How does a binder grip a surface where acids, bases and greasy side chains lie side by side? That is the problem posed by our target, a DUF4279 domain-containing protein. Its strands display arginines and aspartates among valines and tyrosines, so covering the hydrophobic patches also means taking water away from charges.

Here is the target: MSAFRIYLRVVSQSLQPEEISKRLEAEPDKSTSIGSRRRPQSPPRSHATWIRHARPARGCARPEELEPLVVGWGRDLAGALGRLVGSGEAVVSLVIVQEIRDLDDPQQKDIFLGADLMSWMGEARASLDIDQYVYHECGGESEGDVP

And here is the nanobody we start from: QVQLQESGGGLVQAGGSLRLSCAASERGLFDPRMGWFRQGPGKEREFAAAIYEDDDDTYYADSVKGRFTISRDNDKNTVYLQMNSLKPDDTAVYYCAAKVIRFDRSKGQGTFDYYWGQGTQVTVSS

Co-folded model of the target and the binder:
Amino acid sequence: MSAFRIYLRVVSQSLQPEEISKRLEAEPDKSTSIGSRRRPQSPPRSHATWIRHARPARGCARPEELEPLVVGWGRDLAGALGRLVGSGEAVVSLVIVQEIRDLDDPQQKDIFLGADLMSWMGEARASLDIDQYVYHECGGESEGDVP
Amino acid sequence: QVQLQESGGGLVQAGGSLRLSCAASERGLFDPRMGWFRQGPGKEREFAAAIYEDDDDTYYADSVKGRFTISRDNDKNTVYLQMNSLKPDDTAVYYCAAKVIRFDRSKGQGTFDYYWGQGTQVTVSS
């Protein structure tokens, strides 16, 4: 089945996650700090990340269910995000990861973004970052699918 | 300017295993997703596997799920693809790919840069 995953990603070369949270008056689900290392021997991170998930469950999410979750975070958050982007302190993306198993099924491949989501993203000055992974059938029958 | 270098390809009999590696030349860059794609003879390039930095999620094409495993080596800034139970249909050039976020100072916003390796050949004989 097709699955959608959506999350907000804030990336900064200058702000630590704690300052991002303070500016947003919100807490992340996950964060990494500038200068942190995956292991002691790893190079230090040059960026902070600040992540909030809209809906964690895969396979159950529908596009129309994800829009209200994001809009429901409120316009105060959108405005604060927009100020961080406008000042050059952060890059804000709404990330959608989409798994497609049947390109002929509109429910798997079609994307609809409503006006309320687009307005929220405009205020946040967020980019939309969509990763689509198209899965092909196993077993060598691909020759029969030539368009 | 990031360079991706694949290694570990070669000739293997059906049922065998190979481990591909992809090393990135630049350390400390933000690459939220790295992945493997492949292009078989006369076919379009297709997705094989991806791994995300920020929540450690992995994604696999149905044709490789259960047989291939993607992983990161945090010490070497390297991504691996362990390929088991190889089939002749897995014969392809395997490409490593990365998405990197860059800040665009002229616009006050970030941009995405996409990088591909040059590929490594995997040939699975029957």

Residues are numbered sequentially along each chain, not by an antibody scheme. Every gain, loss or tie you meet, like every structure, is a computed estimate rather than a measurement. Each design makes replacements in the best binder so far, which we call the template.

We begin with D56E/F103I. Asp56 in CDR2 only grazes target Lys30, while Phe103 in CDR3 lies against target Val11, Gln13, His47 and Val91. The design ranks better and becomes the template. Glu56 has no lasting partner, and Ile103 keeps just Gln13 and Val91. The nanobody shifts, however, and its Asp31 gains a salt bridge to target Arg45. A smaller side chain may let it settle more comfortably, though we cannot credit either replacement alone.

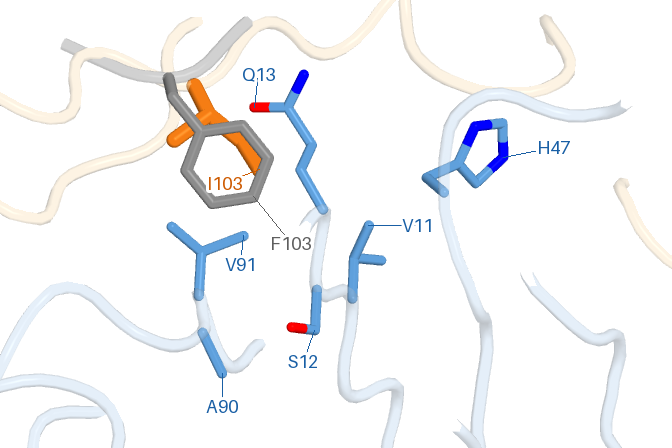
F103I, with the old side chain in gray, the new one in orange, and target residues including Val11, Gln13, His47 and Val91 in blue. Here and below, any dashes link polar atoms that lie close in one sampled model; only those that persist from model to model count as bonds in the text.

Now take E53I/Y59R, both in CDR2. Glu53 hydrogen-bonds to target Tyr7 and pairs with Arg9; Tyr59 rests on target Arg5, Val97 and Glu99, with a hydrogen bond to Arg5. This ranks far worse. In a shifted pose, Ile53 merely brushes target Arg38. Arg59 pairs with Glu99 and meets target Tyr133, but brings its positive charge near Arg5. That repulsion and the loss of the glutamate's bonds probably outweigh the gains.

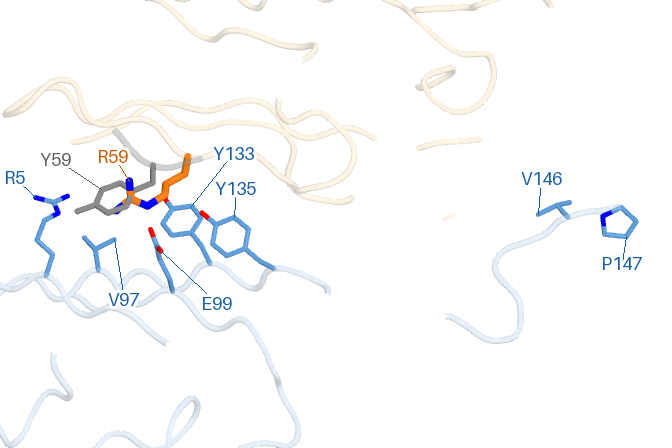
Y59R beside target Arg5, Val97, Glu99 and Tyr133.

E53Q/G108V changes the same glutamate, the partner of target Tyr7 and Arg9, along with a CDR3 glycine that skims target Val85 and Val91. The result ranks far worse. Gln53 leaves both partners for target Ile51, and Val108 hardly reaches target Arg125. Glutamine has nearly the shape of glutamate without its charge, so the charge may be what matters, although the valine could share the blame.

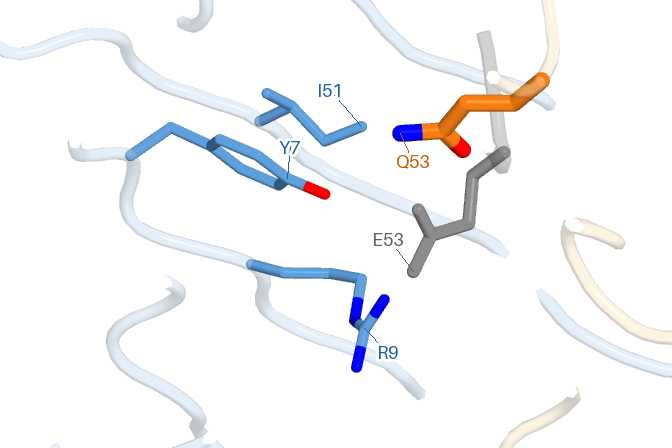
E53Q with target Tyr7, Arg9 and Ile51.

What about R33E/D57F? Arg33 in CDR1 bridges to target Asp129 and Asp131 and touches Val95, though it sits near the positive Arg9. Asp57 in CDR2 pairs with target Arg5. Together, the replacements rank worse. Phe57 leans on Arg5, Glu33 faces the like charge of Asp131, and the pose moves. Putting an acid where two target acids had a positive partner is a likely cost.

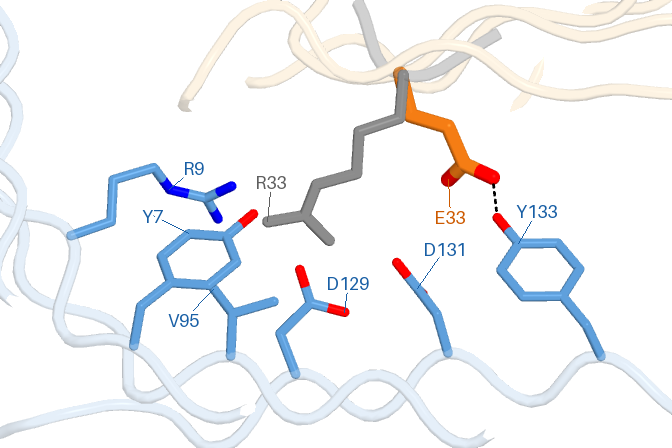
R33E near target Arg9, Val95, Asp129 and Asp131.

With F30V/E56D, we shrink a CDR1 ring that contacts target Val11 and His47, and return the unengaged Glu56 to aspartate. The ranking is essentially unchanged, so the template stays. Val30 retains His47, and Asp56 grazes target Lys30. As the binder shifts, its Asp31 trades target Arg45 for Arg9, which suggests that new contacts offset the lost ones.

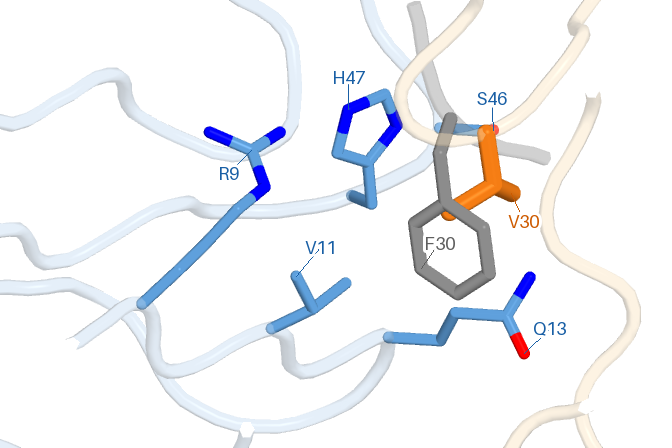
F30V among target Arg9, Val11, Gln13 and His47.

Next comes R27M/Y59H. Arg27 in CDR1 has no stable contact in the template, whereas Tyr59 spans target Arg5, Val97 and Glu99. This pair ranks far worse. Met27 is also unengaged. His59 hydrogen-bonds to target Glu99 and Tyr135 and touches Tyr133, but gives up Arg5 and Val97. The histidine is the likelier culprit, its new bonds perhaps failing to make up for the larger ring's coverage.

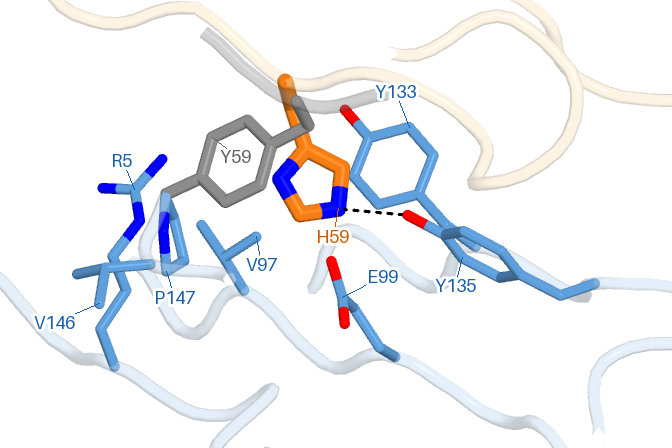
Y59H with target Arg5, Val97, Glu99, Tyr133 and Tyr135.

D31N/R33I removes two CDR1 charges: Asp31, paired with target Arg45, and Arg33, paired with target Asp129 and Asp131. It ranks worse than the template. Asn31 finds no regular partner, and Ile33 makes only glancing contact with target Asp131 and Tyr133. The lost salt bridges are a plausible cause, and the accompanying shift also separates binder Glu53 from target Tyr7.

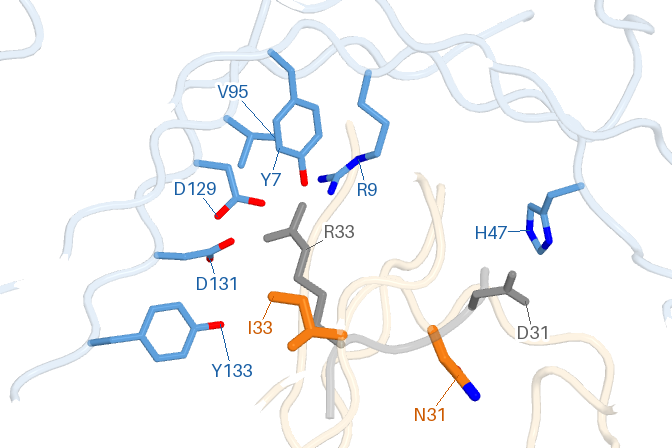
D31N/R33I with target Arg9, His47, Asp129, Asp131 and Tyr133.

Consider D54K/Y59N, back in CDR2. Asp54 lies against target Lys30, and Tyr59 covers target Arg5, Val97 and Glu99. The design ranks far worse. No reliable bound arrangement emerges, so there are no new contacts to read. On chemistry alone, we might suspect both a lysine placed beside a lysine and the missing aromatic ring.

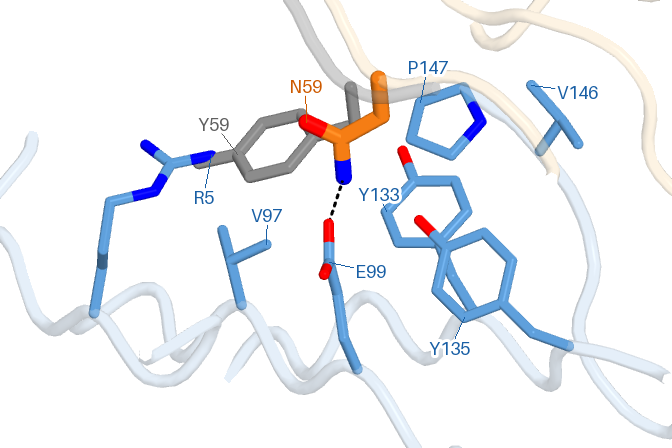
Y59N and target residues including Arg5, Val97 and Glu99.

In G28F/R33Q, the CDR1 glycine being replaced lightly touches target Ser46, and the arginine holds target Asp129 and Asp131. Here the ranking is worse. Phe28 settles on nothing, and in the altered pose Gln33 only skims target Tyr7, Arg9 and Asp131. Acidic, hydrophobic and neutral polar residues at binder position 33 have now all accompanied a decline. That points to the positive charge, even though each came with another replacement.

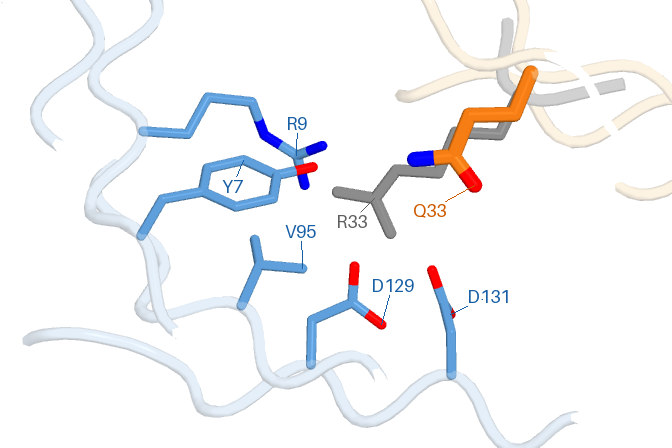
R33Q beside target Tyr7, Arg9, Asp129 and Asp131.

G28R/Y59W enlarges both the glycine next to target Ser46 and the ring lying over target Arg5, Val97 and Glu99. This combination ranks worse. Arg28 reaches target Pro43, and Trp59 keeps the tyrosine's neighbors but not its hydrogen bond to Arg5. Elsewhere, binder Asp75 loses its salt bridge to target Arg39. Either loss could contribute.

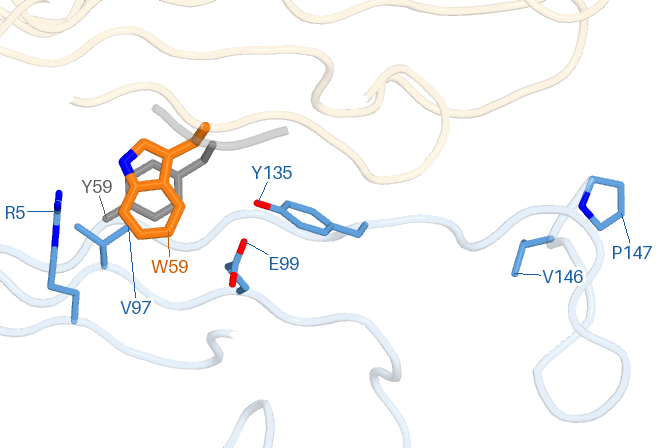
Y59W with target Arg5, Val97, Glu99 and Tyr135.

Y59W/R105Y combines that same replacement over target Arg5, Val97 and Glu99 with one in CDR3, where Arg105 hydrogen-bonds to target Gln13. It ranks about level with the template, which we keep. Trp59 behaves as before. Tyr105 nestles among target Val11, Ser12, Gln13, His47, Ala90 and Val91, hydrogen-bonding to His47 and the Gln13 backbone. Those gains may be canceled by the tryptophan or by the shift in pose, which breaks the bond from binder Glu53 to target Tyr7.

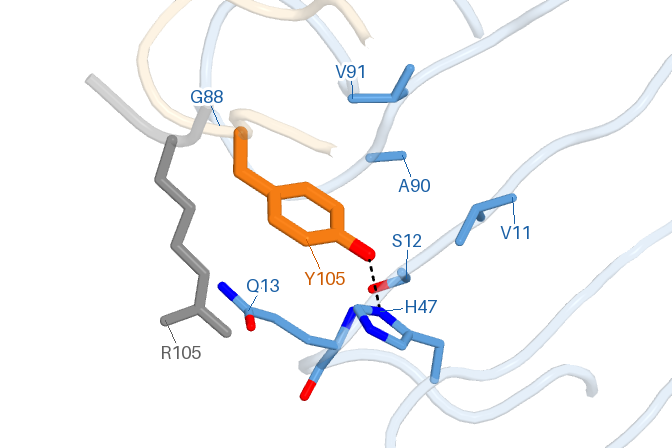
R105Y among target Val11, Ser12, Gln13, His47, Ala90 and Val91.

Turn to F30E/Y52W. Phe30 touches target Val11 and His47. Tyr52 in CDR2 sits against target Tyr7, Val97, Asp131 and Tyr133, hydrogen-bonding to Asp131 and Tyr133. We get a design that ranks worse. Glu30 holds only His47, while Trp52 adds target Val95 but loses Tyr7 and the bond to Asp131. The pose moves too. Tyrosine's size and hydroxyl may suit this spot better, but the new charge at position 30 could also hurt.

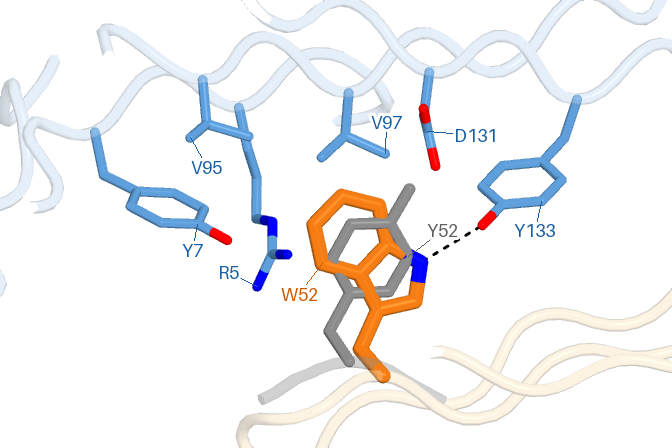
Y52W with target Tyr7, Val95, Val97, Asp131 and Tyr133.

G108N/G110P replaces two CDR3 glycines. Both lie at the edge of contact with target Val91, and Gly108 also brushes target Val85. This one ranks better, and we carry both replacements forward. Asn108 hydrogen-bonds to the backbone of Val85, in a target helix, and Pro110 rests against target Ser127. Beyond adding contacts, replacing flexible glycines may reduce the cost of ordering the loop.

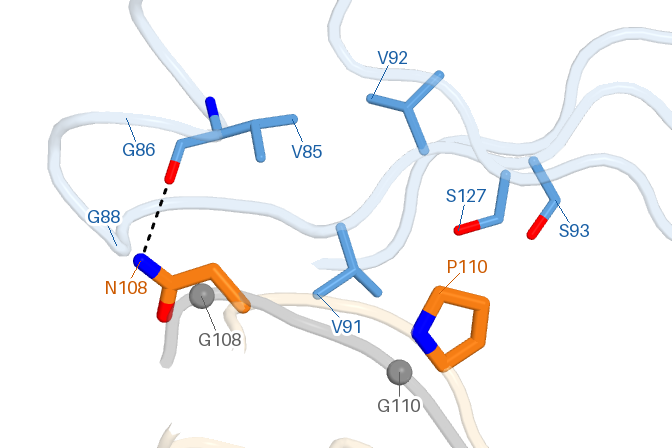
G108N/G110P near target Val85, Gly86, Val91 and Ser127.

On that template we try D57L/I101L. Asp57 forms its salt bridge with target Arg5, and Ile101 in CDR3 leans on target Arg9. The design ranks better and takes over as the template. Leu57 lies against target Arg5 and Tyr7, Leu101 scarcely reaches Arg9, and binder Asp54 gains a salt bridge to target Lys30. An exposed ion pair can be worth little in water, so nonpolar contact may serve as well or better here. Phenylalanine at position 57 appeared in a poorer design, but R33E clouds that comparison.

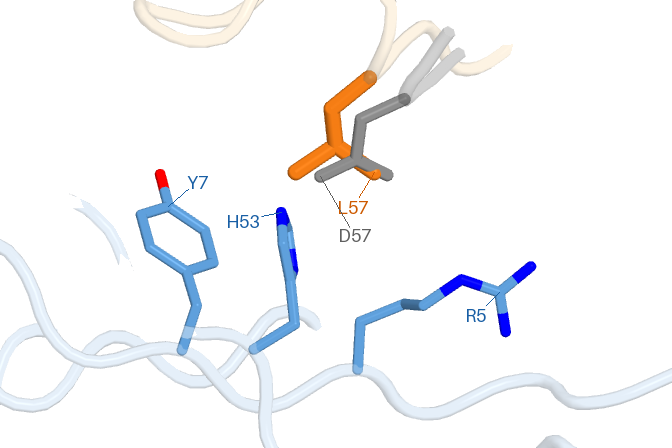
D57L beside target Arg5, Tyr7 and His53.

D31I/D55G removes two acids. Asp31 pairs with target Arg45 and hydrogen-bonds to His47, and Asp55 in CDR2 pairs with target Arg38. The ranking hardly moves, and the template is retained. Neither new residue keeps a persistent contact, but binder Phe30 and Pro32 now lie against target Arg9, and Phe30 also meets target Thr49. Perhaps this compensates, or perhaps those salt bridges to target loops contribute little.

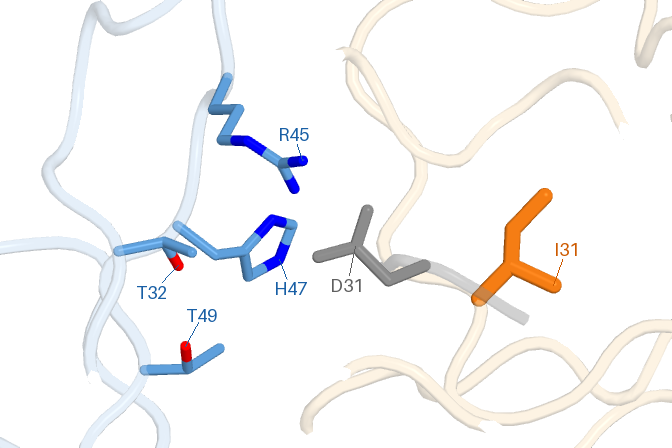
D31I with target Thr32, Arg45, His47 and Thr49.

The best design overall, then, carries D56E/D57L/I101L/F103I/G108N/G110P. It ranks far better than the starting nanobody, and its interface is predicted with confidence.

Its sequence is: QVQLQESGGGLVQAGGSLRLSCAASERGLFDPRMGWFRQGPGKEREFAAAIYEDDELTYYADSVKGRFTISRDNDKNTVYLQMNSLKPDDTAVYYCAAKVLRIDRSKNQPTFDYYWGQGTQVTVSS

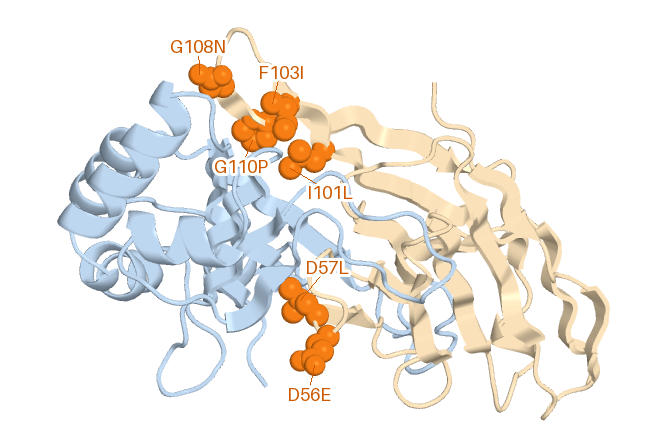
The whole final complex, with the target in pale blue, the binder in pale orange, and side chains that differ from the start as orange spheres.

So what does this target want? The predictions favor matched charges over its strands: binder Arg33 and Lys99 facing target Asp129 and Asp131, and binder Glu53 facing target Arg9 and Tyr7. Alongside these, they favor tyrosines at binder positions 52 and 59, covering target Val97 and Tyr133. Framework Phe47 extends that aromatic surface, though it, like Lys99, was never varied.

Around this core, the favored binder has leucine at 57 against target Arg5 and Tyr7, isoleucine at 103 against target Gln13 and Val91, and asparagine and proline at 108 and 110, reaching target Val85 and Ser127. Each arrived with a companion replacement, so its individual benefit remains an inference.

The predictions discourage removing the binder's charge at 33 or 53, putting a smaller or positive side chain at 59, and setting new like charges face to face. They are more forgiving about salt bridges to target Arg38 and Arg45. Above all, they favor adding contacts at the edges while the charged and aromatic core stays in place.